The target is a DUF1223 domain-containing protein from Bacteroidota: MILKNLFTVSAFTTLMFAASAFIHKEEMKKAEPAFPSENHGFAVMELFTSEGCSSCPPADELMGQIGKEYQNRPVYILSYHVDYWNRMGWKDRFSSAENSQRQQLYSRLLQSQTYTPQLVVNGKEEFVGSDRNSIENALQNVLSDAKNSSISLSANISHKTIDVSYKTAKTDPQNKLLISLIEKKSSTQVGGGENEGHHLQHWQIVHQQNLVSLKDNPEGSTNFKLPENFSPSNWEVIGFVQNLKTGKISGVSKTAIQ

The starting binder is a nanobody: EVQLVESGGGLVQPGGSLRLSCAASGFSFSLFFMSWVRQAPGKGLEWIGRINKGGNTKYNPSLESLVTISRDNSKNTLYLQMNSLRAEDTATYYCARLIMAVRGGGFYYFADVWGQGTTVTVSS

Backbone model:
């Protein structure tokens, strides 16, 4: 079946998604949502990408487009620059082995190949990250789901760190909180490799990430090193709760950095 | 929507030539490696070759003298030129989009999108 709307058999595909969009629009600007009284669908979009990957620029641009189109809905984008294309003539300055290791988690959990550009939605569905129809279908599915578990986040600069305080709703003790430091937009003039001579733009770049056990610590703090190019308007913190054995994401929130 | 649509198949006499086309839509065609694959009746898939973004090709050695793969990025179209056709070249011909993946310390290609295929029959 190649029908773009796999849920057309429900007879409510277009109307259901429109109604869901209005509901989610009203909730998208809450940086620290109230604990469990707000059951809304959400999307955590994790893009695995590289400046050394010639098919990646359209996926990177699409993250910017989706971010703008869904700015008032509960859609959270994180872009992870992998390091395994660095040997191909251009070292991606945003890349890290940690980002590649996170992709390897999904390769095992989802039984997928390890490739770029790869997009993973809510830790459950993966596809080529430049395929807009796949993104729209995935967003329609997950934004109609019922529950975003509450996560309270605040982030403040202290000396040369960003101190992040968190509080989660009670959750399965096996779940982890992943807290990421995000640069909202940046660009690179590429001087080698498959994208030599291109001006690449990137959105929602993961610079640092901290994994927090929630077994005994549903409330606590962590920190990040303050980036040299930090500015309050171009950086934020995203946190989401995930079961690392299943990939299921049960809640997400974000905060500006004060 | 990502689509690949092959055309140009049909009946051709032994020794003849045929050019197949693959029209691509719904993605940035010029940024992807592309491939041709064929399947003779009752047989498995046989890789013909692939073409990178810049037009450089690599072929199945057993077919290299018989085929030429080219692309026109301005028309989002992939081509397969076949010459000196034989009865054993009777097959359904597919184009496919290739994704480069990694495993261990190396890399490989896999095809994530396929066309419906076009049938070539080589017969007197």
């Amino acid at each position: 079946m190649i029908l773009k709307n796999l849920f057309t058999v429900s007879a409510f595909t277009t109307l259901m998604f429109a109604a869901s969009a209005f509901i989610h629009k009203e909730e998208m600007k809450k940086a620290e949502p109230a604990f469990p009284s707000e059951n809304h669908g959400f999307a955590v979009m994790e893009l695995f990408t590289s400046e050394g990957c010639s098919s990646c620029p359209p996926a990177d641009e699409l993250m910017g487009q989706i971010g703008k189109e869904y700015q008032n809905r509960p859609v959270y984008i994180l872009s992870y620059h992998v390091d395994y294309w660095n040997r191909m003539g251009w070292k991606d300055r945003f890349s890290s082995a940690e980002n590649s290791q996170r992709q390897q988690l999904y390769s095992r959990l989802l039984q997928s190949q390890t490739y770029t550009p790869q997009l993973v939605v809510n830790g459950k569905e993966e596809f080529v990250g430049s395929d807009r129809n796949s993104i729209e279908n995935a967003l329609q599915n997950v934004l109609s789901d019922a529950k975003n578990s509450s996560i309270s986040l605040s982030a403040n600069i202290s000396h040369k760190t960003i101190d992040v305080s968190y509080k989660t709703a009670k959750t399965d003790p096996q779940n982890k909180l992943l807290i990421s430091l995000i640069e909202k937009k940046s660009s690179t003039q590429v001087g080698g490799g498959e994208n030599e001579g291109h001006h690449l733009q990137h959105w929602q770049i993961v610079h640092q990430q901290n994994l927090v056990s929630l077994k005994d610590n549903p409330e606590g703090s962590t920190n990040f090193k303050l980036p040299e190019n930090f500015s309050p308007s171009n950086w934020e913190v995203i946190g989401f709760v995930q079961n690392l054995k299943t990939g299921k994401i049960s809640g997400v929130s974000k905060t500006a950095i004060q | 929507e990502v689509q690949l649509v092959e055309s140009g198949g049909g009946l051709v006499q032994p020794g003849g030539s045929l050019r197949l086309s693959c029209a691509a839509s719904g993605f940035s065609f010029s940024l992807f490696f592309m491939s041709w694959v064929r399947q003779a009746p009752g047989k498995g898939l046989e890789w013909i070759g692939r073409i990178n973004k810049g037009g450089n090709t690599k072929y199945n050695p057993s077919l290299e003298s018989l085929v030429t793969i080219s692309r026109d990025n301005s028309k989002n179209t992939l081509y397969l030129q076949m010459n000196s056709l034989r009865a054993e070249d009777t097959a359904t011909y597919y184009c496919a989009r290739l994704i480069m993946a990694v495993r261990g310390g190396g890399f490989y290609y896999f095809a994530d999108v396929w066309g419906q295929g076009t049938t070539v029959t080589v017969s007197s």

The site consists mostly of loops. The binder's CDR3 lies against target Y84, W85, Q113 to Y115 and V128, while CDR1 meets target S55 and P58. Binder K53 and R97 form salt bridges with target E194 and D131, respectively. Numbering is sequential along each chain, not by an antibody scheme. All structures and outcomes here are computed, not measured.

Problem: Binder F32 in CDR1 rests on target S55, and D112 in CDR3 sits near the like-charged target D131. What do F32->L and D112->Y do?

Solution: They are predicted to be very damaging. No reliable binding arrangement emerges, and neither change can be blamed alone.

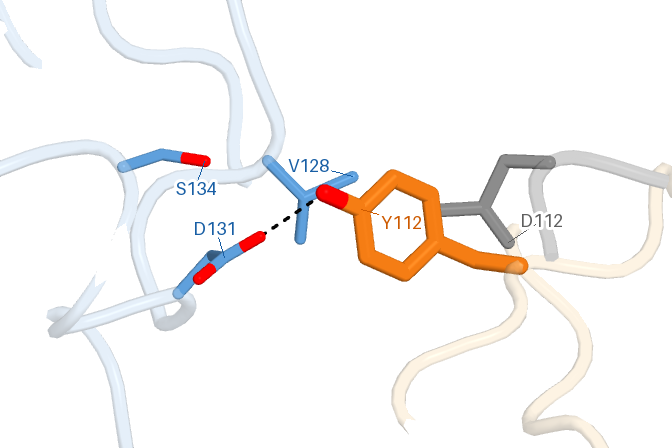
D112->Y near target V128, D131 and S134, with the old side chain gray, the new one orange and target residues blue. Each close-up shows one of several predicted models, with close polar atoms joined by dashes; the description keeps to bonds found in a majority of the models.

Problem: Binder K53 in CDR2 hydrogen-bonds to target S54 and pairs with E194, while F110 in CDR3 touches target Q113 and Y115. How do K53->L and F110->Y fare?

Solution: The candidate comes out far behind the start in the prediction, with no dependable placement. Leucine cannot make lysine's polar contacts, which may contribute.

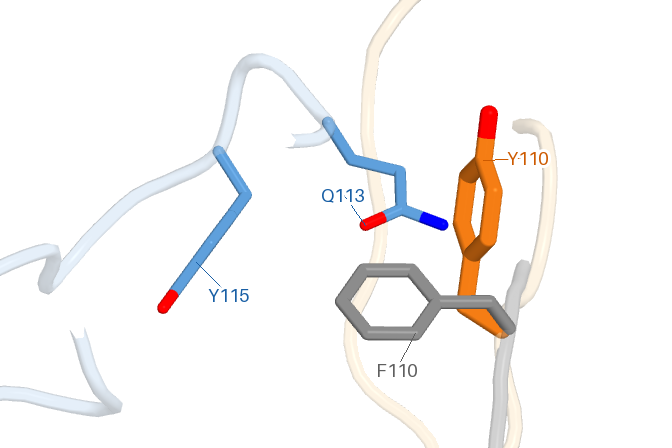
F110->Y beside target Q113 and Y115.

Problem: What if the only change is D112->L, removing the binder's negative charge near target D131?

Solution: This is predicted to be severely damaging. The complex becomes uncertain, so relieving repulsion is apparently not enough.

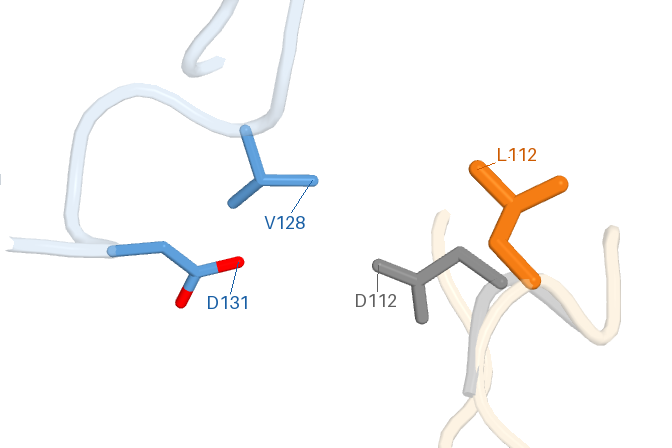
D112->L with target V128 and D131.

Problem: In CDR3, A101 grazes target Q113, T114 and Y115, and F110 leans on target Q113 and Y115. What follows from A101->D with F110->L?

Solution: The pair falls far behind in the prediction and finds no convincing fit. Aspartate may be too large or too charged for alanine's place, though its effect is not isolated.

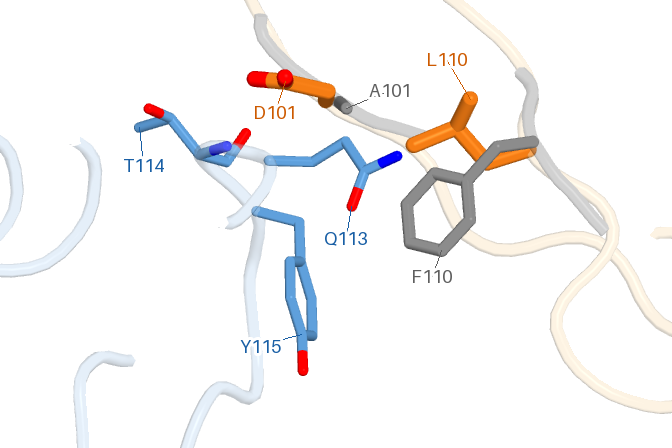
A101->D and F110->L with target Q113, T114 and Y115.

Problem: Binder M100 in CDR3 lies against target W85. How does M100->L compare?

Solution: It is predicted to be damaging. The binder docks differently, with L100 against target Q113 and Y115 and its backbone bonded to that of T116. Flexible methionine may suit the tryptophan ring better than branched leucine.

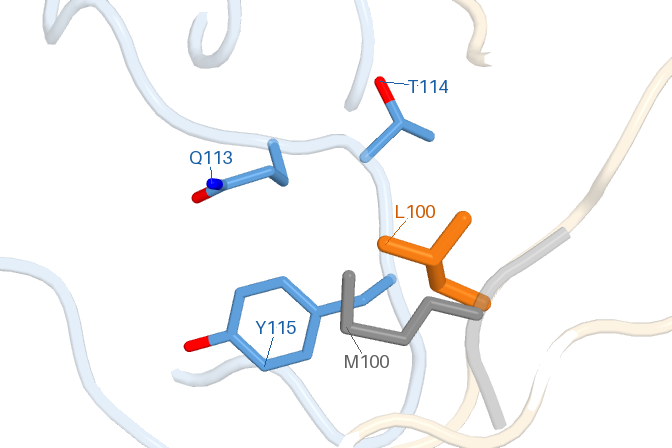
M100->L with target Q113, T114 and Y115.

Problem: Binder A101 skims target Q113 to Y115, and D112 neighbors target D131. What about A101->V with D112->S?

Solution: The prediction puts this far behind the start, which is still the current lead. No trustworthy complex is available to explain why.

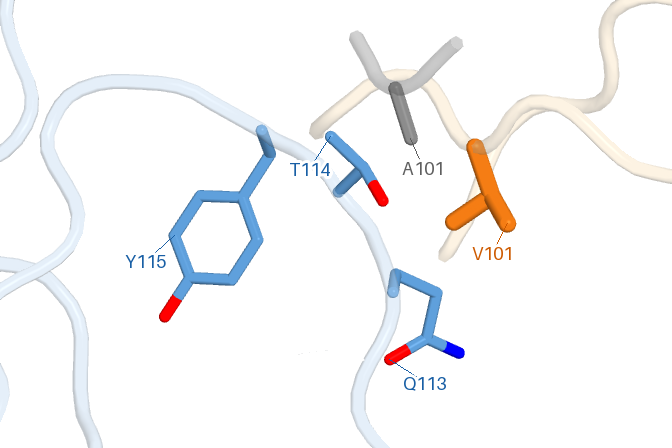
A101->V beside target Q113, T114 and Y115.

Problem: Binder G106 in CDR3 just brushes target R87. What happens when G106->T accompanies D112->S, near target D131?

Solution: The candidate comes out ahead in the prediction and becomes the current lead. T106 still only brushes R87, and S112 has no steady partner. As the binder shifts, its F32 moves from target S55 to V128, while its K53 and I99 lose packing against S54 and V128, respectively. Serine may relieve repulsion without the bulk of leucine or tyrosine, which would implicate A101->V in the previous result, but T106 could also contribute.

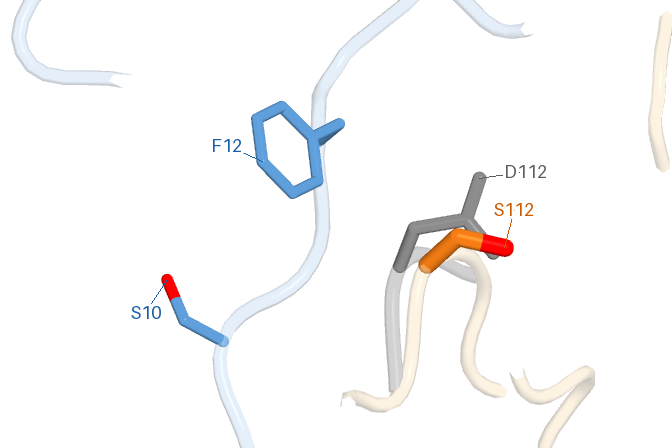
D112->S with target S10 and F12.

Problem: In CDR3, V102 contacts target Y84 and T114, bonding backbone to backbone with the latter, and F107 covers target Y84, W85 and M88. How do V102->L and F107->K perform?

Solution: Together they are predicted to be highly damaging, leaving the binder's position unresolved. Lysine may suit this hydrophobic patch poorly, or leucine may disturb the backbone pairing.

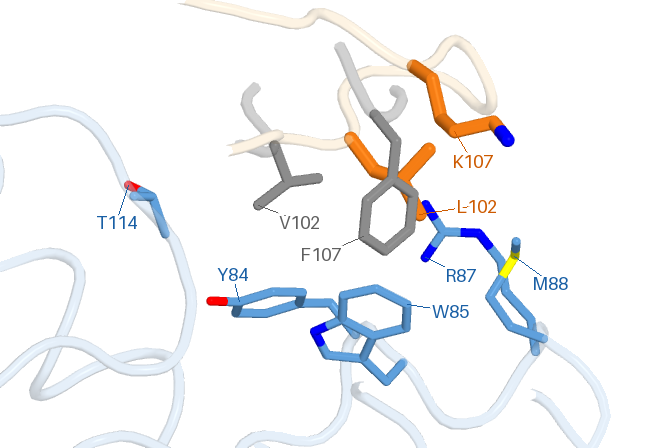
V102->L and F107->K among target Y84, W85, R87, M88 and T114.

Problem: In CDR3, Y109 scarcely reaches target T8, and F110 now rests on target Q113. What comes of Y109->F with F110->L?

Solution: They are predicted to be tolerated, without gain, and are not kept. F109 has no steady contact, while L110 still meets Q113, suggesting leucine can fill that role. The binder shifts, returning F32 from target V128 to S55 and bringing K53 against target S54 and the E194 backbone.

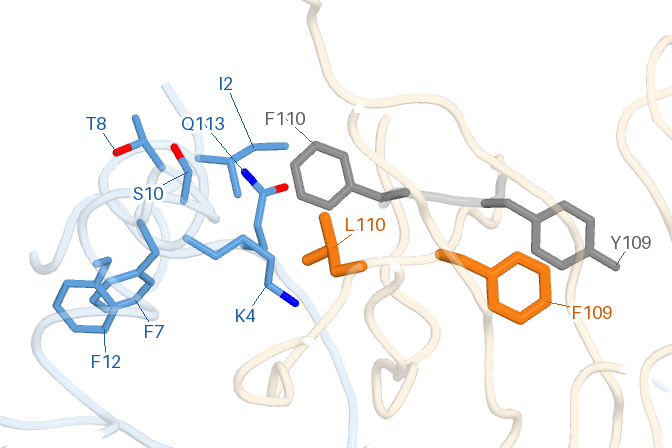
Y109->F and F110->L with target F7, T8 and Q113.

Problem: Binder F33 in CDR1 has no steady contact, and I99 in CDR3 touches target Y115. What do F33->Y and I99->L bring?

Solution: The pair is predicted to be advantageous and joins the current lead. Y33 hydrogen-bonds to target E194, and L99 reaches both Y115 and V128. With a shift, binder F32 trades target V128 for S55, K53 gains target S54 packing and a bond to the E194 backbone, and F107 leaves target W85. The added hydroxyl, the reshaped hydrophobic side chain, or both may be responsible.

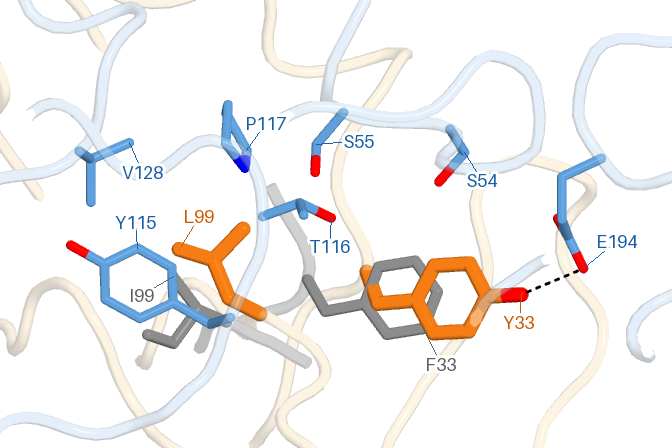
F33->Y and I99->L with target Y115, V128 and E194.

Problem: Binder F107 now contacts target Y84, R87 and M88, and F110 contacts target Q113 and Y115. How do F107->Y and F110->N fare?

Solution: They come out far behind in the prediction, without a credible docking. Both add polarity where phenyl rings were packed, which may be costly.

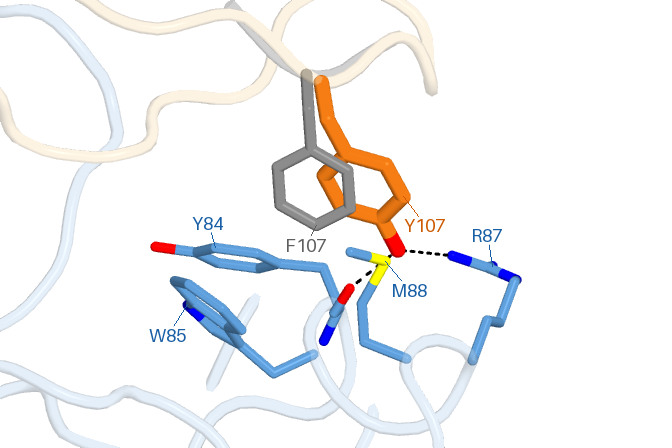
F107->Y with target Y84, W85, R87 and M88.

Problem: Binder L31 in CDR1 sits against target P58. What does L31->F do?

Solution: It is predicted to be strongly advantageous and is carried forward. F31 spans target P57, P58 and H198, probably because a flat aromatic face suits proline and histidine rings. The binder adjusts so that its S28 meets target P58 and its K53 hydrogen-bonds to target N195, while its Y108 stops packing against target Q113.

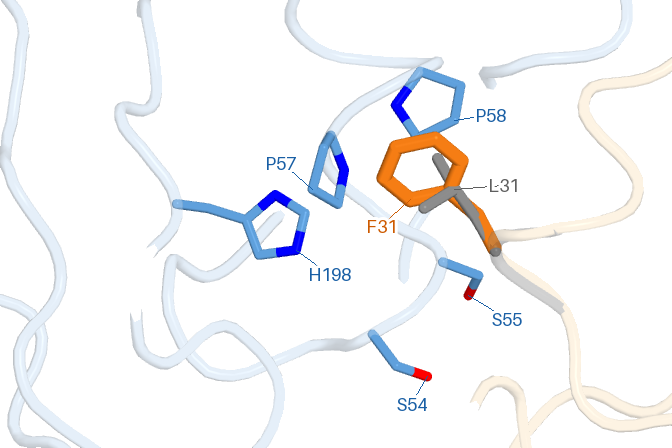
L31->F with target P57, P58 and H198.

Problem: Binder T106 lightly touches target K4 and R87. Does T106->A matter?

Solution: The prediction is about level, so the current lead keeps threonine. The binder shifts and A106 merely grazes R87, suggesting that threonine's hydroxyl contributes little.

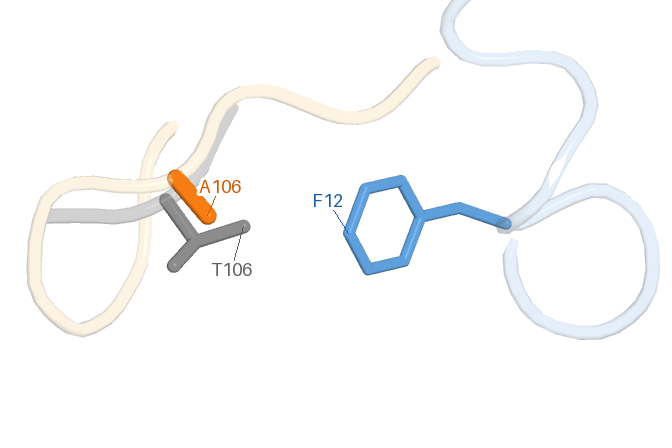
T106->A with target F12.

Problem: Binder V102 holds target Y84 and T114, and S112 only skims target V128. What results from V102->Y with S112->D?

Solution: This candidate lands far behind in the prediction. It docks differently, with Y102 against target Y115 and V128 and hydrogen-bonded to S55 and T116, and with D112 against target M88. Tyrosine may not fit valine's place, and the restored charge may also hurt.

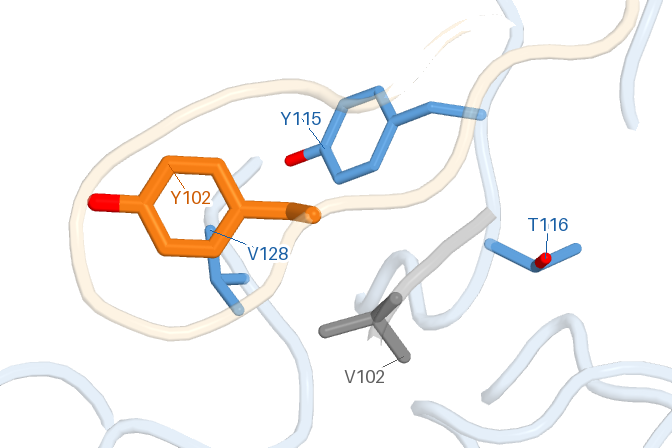
V102->Y with target Y115, T116 and V128.

Problem: Binder Y33 hydrogen-bonds to target E194, and F110 lies on target Q113 and Y115. What about Y33->R with F110->N?

Solution: The changes are predicted to be damaging. In the shifted complex, R33 forms a salt bridge with E194 and bonds to target S54, N110 bonds to Q113, and binder W114 meets target F7. These contacts may not repay the lost aromatic packing.

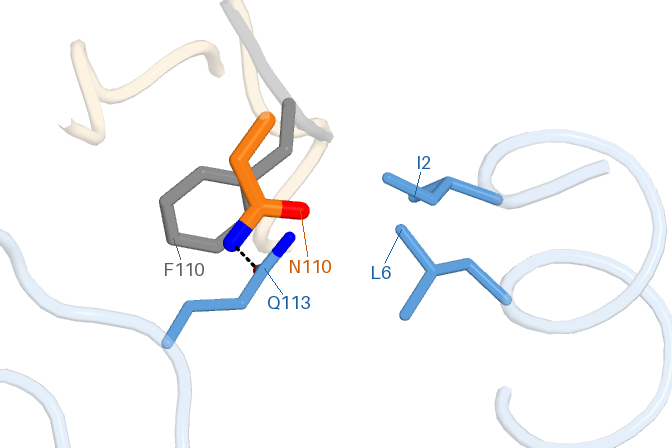
F110->N with target I2, L6 and Q113.

Problem: Binder Y108 in CDR3 hydrogen-bonds to target Q113. What is the effect of Y108->S?

Solution: It is predicted to be tolerated, and the current lead stands. S108 just reaches target T8, while a shift brings binder A101 against Q113, perhaps offsetting the lost bond.

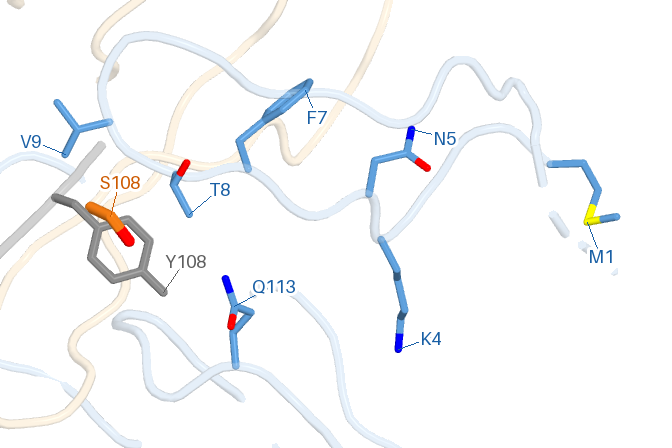
Y108->S with target K4, T8 and Q113.

The best design overall, far ahead of the start in the prediction, carries L31->F, F33->Y, I99->L, G106->T and D112->S: EVQLVESGGGLVQPGGSLRLSCAASGFSFSFFYMSWVRQAPGKGLEWIGRINKGGNTKYNPSLESLVTISRDNSKNTLYLQMNSLRAEDTATYYCARLLMAVRGGTFYYFASVWGQGTTVTVSS

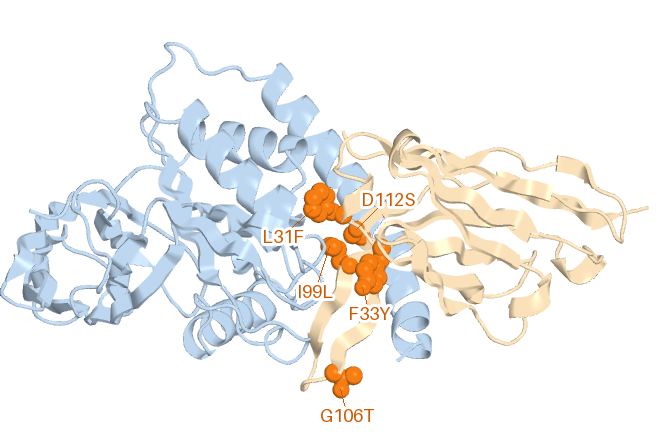
The final complex, with the target pale blue, the binder pale orange and side chains that differ from the start as orange spheres.

The predictions favor an aromatic ring at binder position 31, against target P57, P58 and H198, the only gain traced to a single change. They also favor a hydrophobic CDR3 face: L99 on target Y115 and V128, M100 on W85, compact V102 paired with the T114 backbone, and F107 over Y84, W85 and M88. Binder position 110 appears to need a nonpolar side chain, phenylalanine or leucine.

Around this face, the favored design places binder Y33 and K53 in hydrogen bonds with the target's E194 and N195 loop, pairs R97 with target D131, and has a small, neutral serine at 112. Binder positions 106, 108 and 109 look more forgiving. The predictions disfavor leucine at 100 or 112. On the weaker evidence of paired changes, they also disfavor larger residues at 101 and 102 and added polarity at 107 and 110.